# A nanobody at the surface of a folate-pathway pyrophosphokinase

The target is 2-amino-4-hydroxy-6-hydroxymethyldihydropteridine pyrophosphokinase, an enzyme of folate biosynthesis, here from Alphaproteobacteria. The site spans helices, strands and loops, and mixes charged side chains with aromatic and aliphatic ones.

Target sequence: MNRDDGHAPAFDAIVALGSNIGDKVGNIERALSLIAKSGDVQLVKRSRNYRTPPWGKTDQDWFVNACVSVTTELSPHGLLRRCLEVETQMGRERSEKWGPRVIDLDVLVYRGVEMSDKELVLPHPHITQRAFVLAPLADVAADMELNGRTIEEWLHDIDAEGVTPLA

The binder is a 121-residue nanobody that starts as: QVQLVESGGGLVQAGGSLRLSCAASGFSVEVWRMEWYRQAPGKEREGVALIEGYGHGTRYADSVKGRFTISRDNAKNTVYLQMNSLKPEDTAVYYCNVDRGGFLPGYDNYWGQGTQVTVSA

Backbone model:
């Protein structure tokens, strides 16, 4: 696992990205470019891309997940809005045909913020239950604590079978 | 906790109109992309209309373009499907859907129970 040697850069928030159709790695690259395009979100540290096998269905394709830490002038809800705008733009770029969303962006944490409303729950309530989130998250914030344990500790104790970095 | 409840279905003559409603709870319809689907007997469920969050637009299946309009009322947390110039082939159960992602497309996906629309000749 690759991480800064105890000198992680400061960040305001961490965003998770996921894609399971088309050029999955390219979709993540495009989403990272778009989230930072307006200059009020700056990418700080990016995880490796991780491959995860499909859940429960034989016909579903594998997926790619990544995380990025950012600094931003946007509020937590503003950052959520930016994430959803990127999803929408990438949906328009692919086709006018109906189809599943090509990219998913979620706000995982926002520094110093605990909140729960109809739009946004921070820290994201499912981080510690999902190896495909924990693995990339450990690349950018292994020492961050959630619910009394570091991300690295959560990842060590979860079944991460099949979640692997891409070559 | 997330719940979608469709209403407004019924029997209508060809050429008539209906408005379907999807009342949402547990999340904001302003934020999330909302979709209408339908399923006719013996057929696969198909997309009908969608409305993007934050006012970023709408899309329609070719079979309903110009006849159906999707809209939302953020104050009532409700999405509508206005169906005009109805045809017998529009007969189906209509479902409301939201996909909140959950780190992957489709992972946090919710459906209503559906509302029947029947269009008679």
């Amino acid at each position: 696992m690759n991480r800064d040697d105890g000198h992680a850069p400061a960040f305001d928030a961490i965003v998770a990205l996921g894609s399971n159709i088309g050029d999955k790695v390219g979709n993540i690259e495009r989403a990272l470019s778009l989230i930072a395009k307006s200059g009020d979100v700056q990418l700080v540290k990016r995880s490796r891309n991780y491959r995860t096998p499909p859940w429960g269905k034989t016909d579903q394709d594998w997926f790619v997940n990544a995380c990025v830490s950012v600094t931003t002038e946007l509020s937590p809800h503003g950052l959520l809005r930016r994430c959803l705008e990127v999803e929408t733009q990438m949906g328009r770029e692919r086709s006018e045909k109906w189809g599943p969303r090509v990219i998913d962006l979620d706000v995982l944490v926002y520094r110093g913020v605990e909140m729960s409303d109809k739009e946004l729950v921070l820290p994201h309530p499912h981080i510690t239950q999902r190896a495909f989130v924990l693995a990339p998250l450990a690349d950018v914030a292994a020492d961050m604590e959630l619910n009394g344990r570091t991300i690295e500790e959560w990842l060590h104790d979860i079944d991460a079978e099949g979640v692997t970095p891409l070559a | 906790q997330v719940q979608l409840v469709e209403s407004g279905g019924g029997l209508v003559q060809a050429g008539g109109s209906l408005r379907l409603s999807c009342a949402a709870s547990g999340f904001s319809v302003e934020v999330w992309r909302m979709e209408w689907y339908r399923q006719a007997p013996g057929k696969e469920r198909e997309g009908v209309a969608l409305i993007e969050g934050y006012g970023h637009g709408t899309r329609y299946a070719d079979s309903v373009k110009g006849r159906f309009t999707i809209s939302r009322d953020n104050a009532k947390n409700t999405v509508y499907l206005q169906m005009n110039s109805l045809k017998p082939e529009d007969t189906a159960v209509y479902y409301c859907n939201v996909d909140r992602g959950g780190f992957l497309p489709g992972y946090d996906n919710y459906w209503g129970q559906g509302t029947q629309v029947t269009v008679s000749a």

Every structure here is modeled, and every verdict on binding is a prediction drawn from the modeled interface rather than a measurement. Numbering runs sequentially along each chain, without an antibody scheme. Each variant is made from, and compared with, the best design so far, called the parent.

## CDR3 and the adjoining CDR1 contact

With A49L+F103T+L104Y, the nanobody likely ranks below its parent as a binder. In CDR3, the parent's F103 rests against target A16, D106, L108, H124, R130, F132 and V133, and its backbone hydrogen-bonds to target N65 and D106. The much smaller threonine makes only glancing contacts.

Next door, tyrosine keeps the leucine's packing against target F63 and F132, adding contact with W55 and a hydrogen bond to the P53 backbone. Framework position 49 only grazes target W98 in either form. Lost packing at 103 is a plausible cause of the decline, although the replacements are not separated. None is kept.

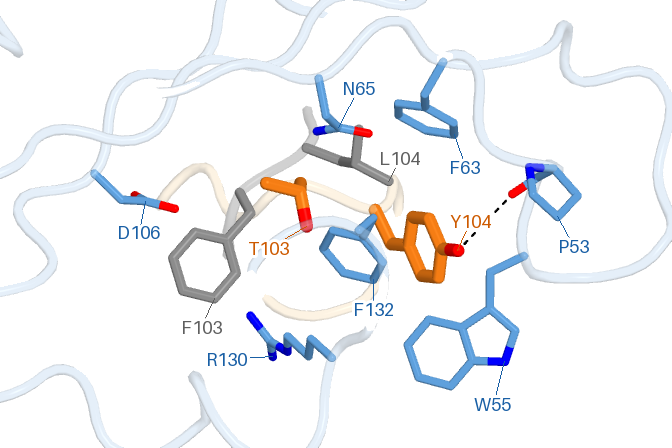
F103T and L104Y, with old side chains gray, new ones orange, and target residues including W55, F63, D106 and F132 blue. Each close-up shows one of several predicted models, with close polar atoms joined by dashes; the text follows the consensus of the predictions, so the two can differ.

Consider F27W, in CDR1, which is predicted to leave binding about the same. Both rings merely brush target K118, so the larger indole appears to find little extra surface to cover. Binder W32 gains contact with target E119 to no evident benefit, and F27 stays.

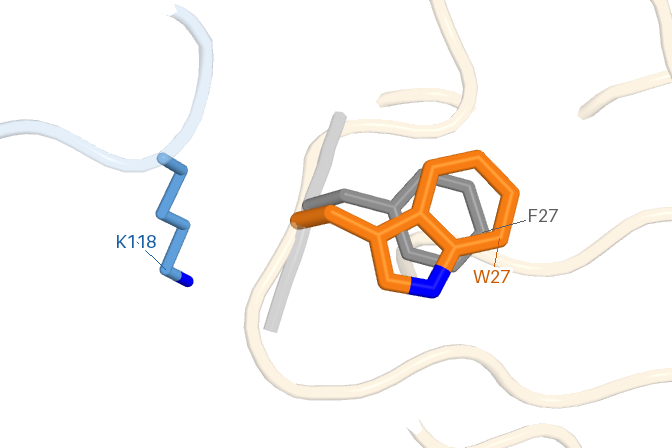
F27W beside target K118.

The reading on G101F is a probable large loss of affinity. This CDR3 glycine lies in faint contact with target R101 and D104, and with phenylalanine the complex can no longer be modeled reliably. A rigid, nonpolar ring may fit poorly among these charged neighbors, but there are no dependable new contacts to confirm it. The parent stands.

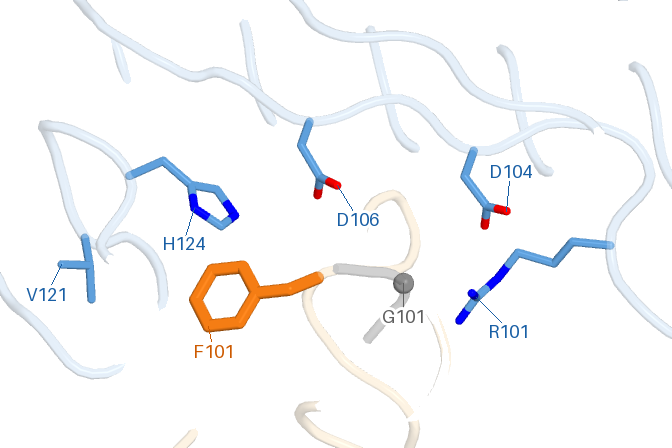
G101F near target R101, D104, D106, V121 and H124.

Examined in silico, S28N looks like an upgrade. The CDR1 serine simply lies against target E119, whereas asparagine keeps that contact and hydrogen-bonds to it through both side chain and backbone. A neutral amide is a natural donor to a carboxylate, which may explain the gain.

Elsewhere, binder H56 gains a hydrogen bond to target E85, and binder R100 gains one to the backbone of target K118. Binder E30 no longer sits close to the like charge of target E119, though binder K65 now approaches target K97. The S28N variant becomes the parent.

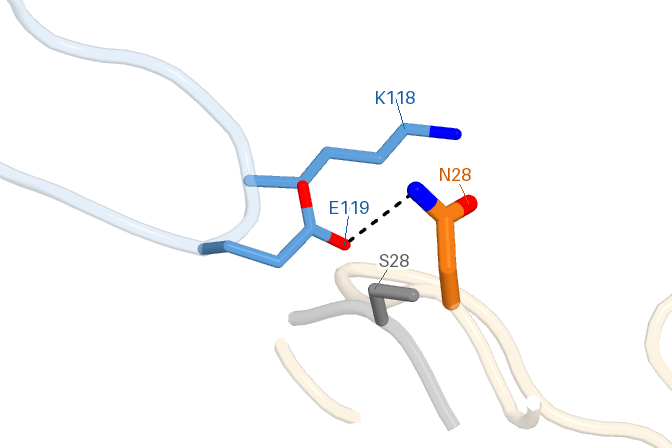
S28N with target K118 and E119.

## The helix facing CDR2 and the loop facing CDR1

Once A49S+Y54F+R100L is introduced, the interaction is expected to weaken sharply. In the parent, A49 skims target W98, Y54 in CDR2 leans on the target's helical R81, and R100 in CDR3 bonds to the backbone of target K118. The replacements add a hydroxyl at 49, remove one at 54, and exchange a charged hydrogen-bond donor for a hydrocarbon at 100. No trustworthy arrangement of the complex emerges, so the loss cannot be assigned to any one of them. All are dropped.

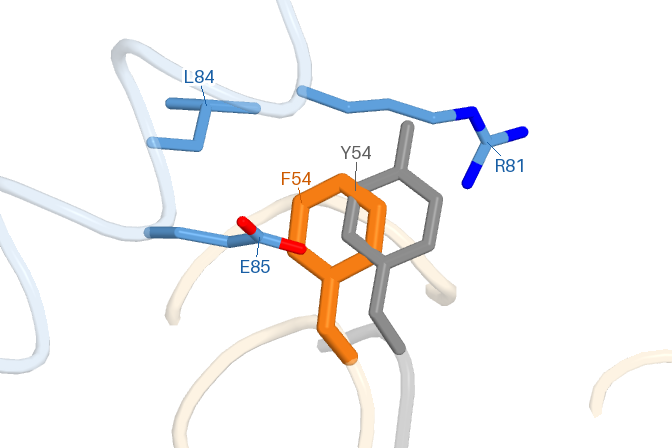
Y54F beside target R81, L84 and E85.

Against the parent, the N28E variant is probably much the weaker binder. Glutamate gains a salt bridge to target K118 and retains the packing and backbone hydrogen bond with target E119. However, it gives up the side-chain hydrogen bond and sets its own negative charge beside that of E119. The repulsion and the lost donor seem to outweigh the new ion pair, and N28 remains.

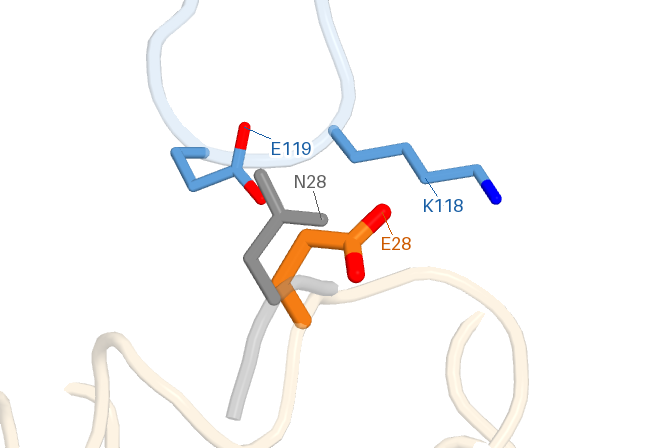
N28E with target K118 and E119.

With Y54L, the design likely falls far below its parent. Leucine still contacts target R81, as tyrosine does, and also reaches L84, so its own contacts do not explain the loss. The cost may lie with its CDR2 neighbors: binder E52 loses a hydrogen bond to target T88, and binder H56 gives up its bond and packing with target E85 to rest on T88. Tyrosine may help hold the loop in register along the helix, and it is retained.

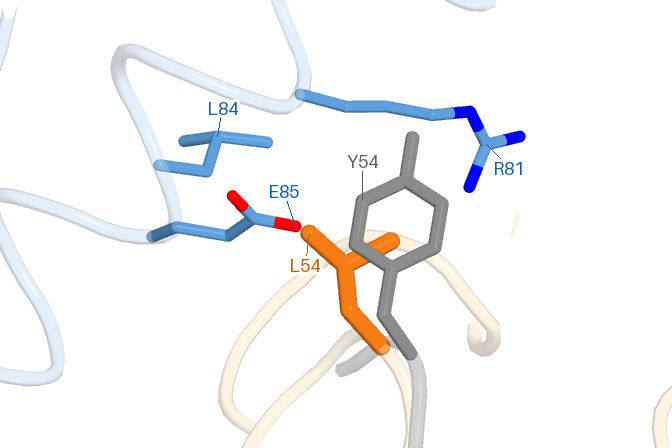
Y54L against target R81, L84 and E85.

## The framework edge and the patch beneath CDR3

Take V48M, in the framework: it makes no real difference to predicted binding. Valine and the longer methionine both lie at the fringe of target W98. Binder Y107 gains packing against target R130, while target K97 loses both a salt bridge with binder D62 and an unfavorable approach by binder K65. These shifts may roughly cancel, and V48 stays.

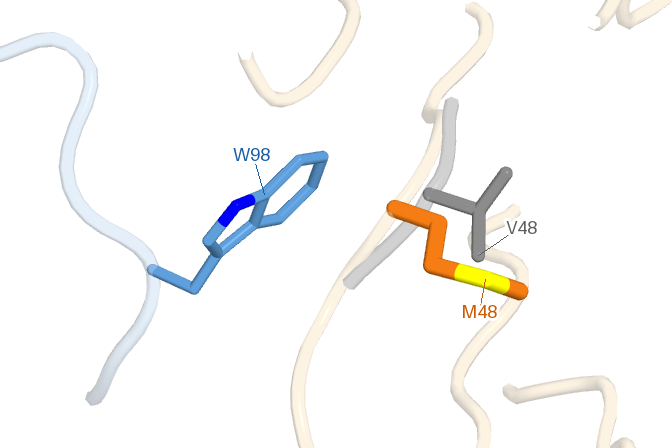
V48M near target W98.

The assessment of F103W is that affinity probably changes little. Tryptophan preserves the phenylalanine's packing against target A16, D106, L108, H124, F132 and V133, and extends to H126 and R130. Its side chain hydrogen-bonds to target D106 in place of the earlier backbone bond. The patch appears to accept a larger ring without rewarding it, so the parent keeps F103.

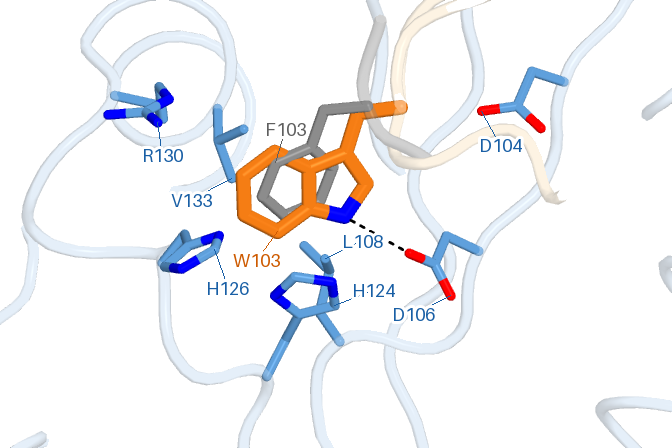
F103W among target D106, L108, H124, H126, R130 and V133.

Checked computationally, N28T+L50F+P105R looks like an even trade. Threonine at 28 keeps the side-chain and backbone hydrogen bonds to target E119 but loses the packing, consistent with a neutral donor suiting this position. Phenylalanine at 50 lies against target W98, as leucine does.

At 105, proline contacts target N20 and F63, while arginine keeps only F63 and finds no hydrogen-bond partner. Binder L104 also slips off target F63. Individual gains and losses could be hidden in the combination, which is not carried forward.

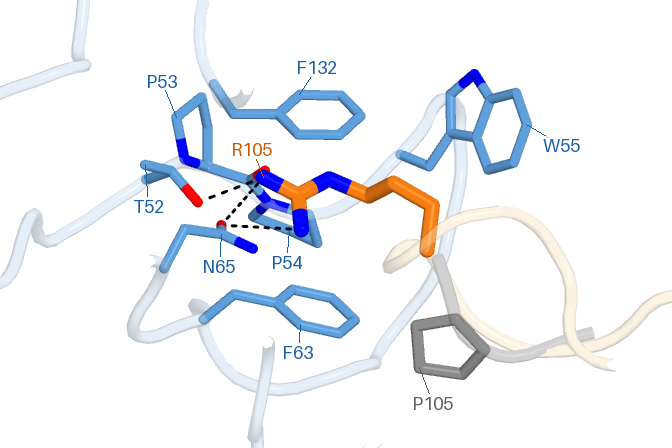
P105R with target T52, P53, W55, F63, N65 and F132.

Once R100S is made, the modeled interaction weakens greatly. Arginine reaches the backbone of target K118, but with serine the binder's placement becomes uncertain. The short side chain presumably cannot span that distance. The result also suggests that losing R100 could have sufficed to undermine A49S+Y54F+R100L, though it does not clear the other two replacements. R100 stays.

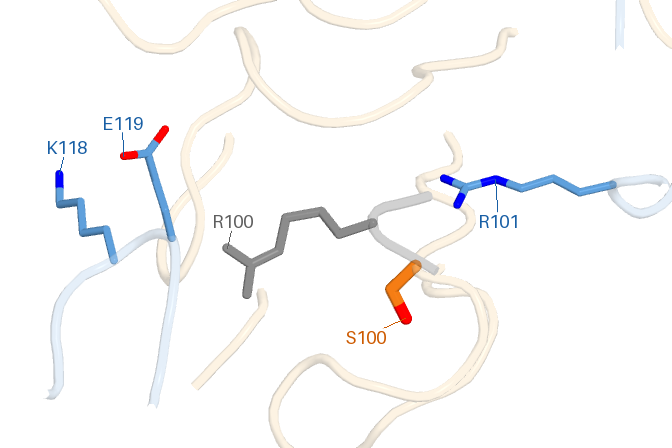
R100S near target R101, K118 and E119.

Compared with the parent, the F103M variant is probably an equally good binder. Methionine loses the ring's contacts with target A16 and F132 but covers D106, L108, H124, H126, R130 and V133, and its backbone bonds to target N65, D104 and D106. Binder R59 adds a hydrogen bond to the backbone of target G91, and binder Y107 meets target W55. A long, flexible side chain thus seems able to stand in for an aromatic one. The parent is unchanged.

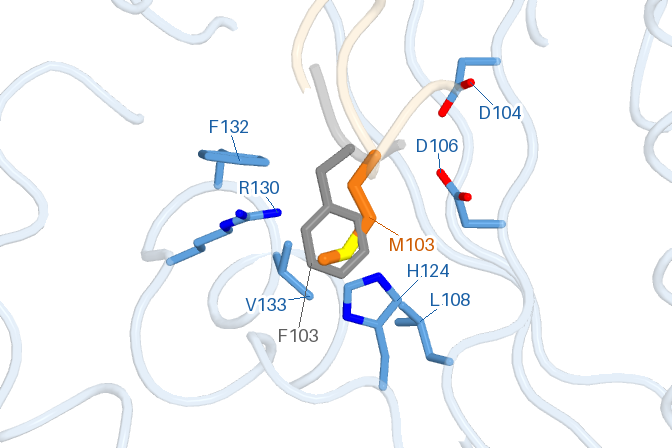
F103M among target D104, D106, L108, H124, R130 and V133.

## CDR3 along the target's strands

With D99Q+G101K+P105R, the nanobody likely ranks above its parent as a binder. At 99, glutamine trades the aspartate's salt bridge and backbone bond with target R101 for a side-chain hydrogen bond. Lysine at 101 reaches where glycine cannot, forming a salt bridge with target E87, bonding to the backbone of target L105 and lying against target D106. Unlike phenylalanine at this position, it offers a flexible chain with a positive tip to acidic surroundings.

Arginine at 105 now hydrogen-bonds to target T52 and the P53 backbone, and lies against target W55, F63 and F132. The loop appears to resettle: binder L104 gains contact with target D106, while binder F103 loses its bond to that residue and its packing against target A16 and F132. Binder R33 also comes near the like charge of target R101.

P105R makes fewer contacts in its earlier combination, so its role seems to depend on its neighbors, and no single replacement can take the credit. All three pass into the new parent.

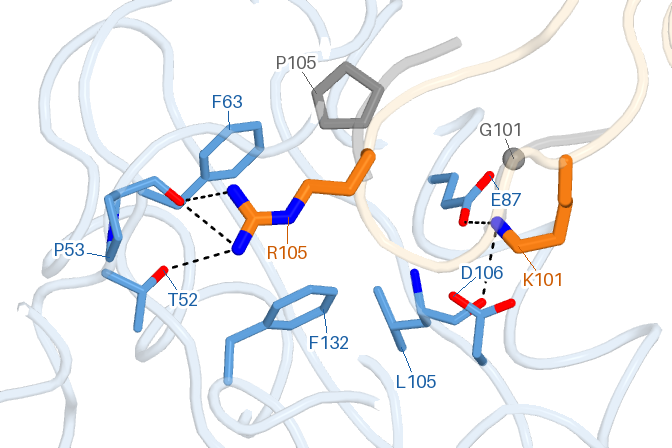
P105R and G101K with target T52, P53, F63, E87, L105, D106 and F132.

Now consider F103K, which is predicted to help binding. In this parent, phenylalanine's packing is reduced to target H126, so there is little to sacrifice. Lysine gives up that contact and makes a backbone hydrogen bond to target R130, while binder K101 gains packing against target L84. The new charge forms no salt bridge, so the benefit may come from how the loop settles, or from a polar side chain suiting a less enclosed position. F103K is carried forward.

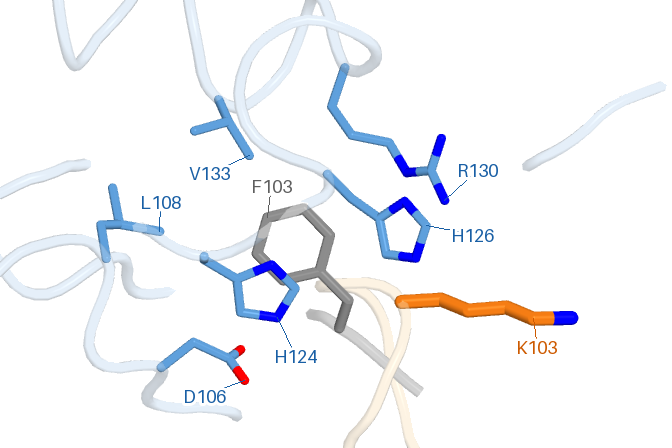
F103K near target D106, L108, H124, H126, R130 and V133.

## The framework beside target W98

For V48G, the likely result is no real difference in affinity. Glycine, like valine, is only marginally in contact with target W98. Binder Y37 loses its packing against that tryptophan, and binder W32 gains contact with target L80. Together with V48M, this suggests that side-chain size at 48 matters little to the interface. V48 is retained.

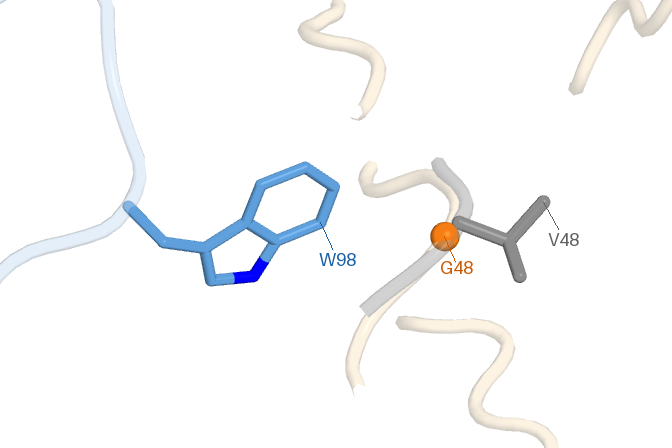
V48G beside target W98.

## The interface as a whole

The best design carries S28N+D99Q+G101K+F103K+P105R. It is predicted to bind far better than the starting nanobody, and its interface is modeled with confidence.

Final sequence: QVQLVESGGGLVQAGGSLRLSCAASGFNVEVWRMEWYRQAPGKEREGVALIEGYGHGTRYADSVKGRFTISRDNAKNTVYLQMNSLKPEDTAVYYCNVQRKGKLRGYDNYWGQGTQVTVSA

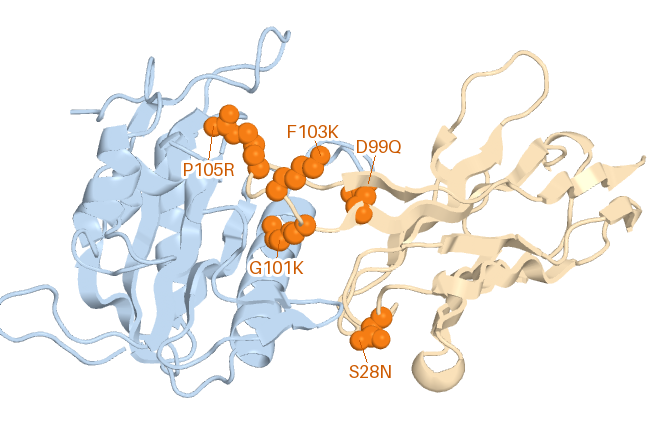
The whole final complex, with the target pale blue, the binder pale orange, and side chains that differ from the start as orange spheres.

At the target's K118–E119 loop, the predictions favor a neutral hydrogen-bond donor at binder position 28, with asparagine best supported, and arginine at 100. Along the helix bearing target R81 and L84, they favor tyrosine over leucine at binder position 54.

In CDR3 they favor Q99, K101 and R105 as a set. Glutamine bonds to target R101, lysine pairs with target E87 and D106, and arginine combines hydrogen bonds with packing against the target's aromatic rings. The preference at 103 depends on that setting. In the original loop, phenylalanine, tryptophan and methionine serve about equally on the patch around target L108, H124 and V133. In the final loop, binder L104 covers that patch, and lysine is preferred to phenylalanine at 103.

The predictions argue against glutamate at 28, phenylalanine at 101, leucine at 54 and removal of the arginine at 100. Changing bulk at the peripheral binder positions 27 and 48 offers no expected gain.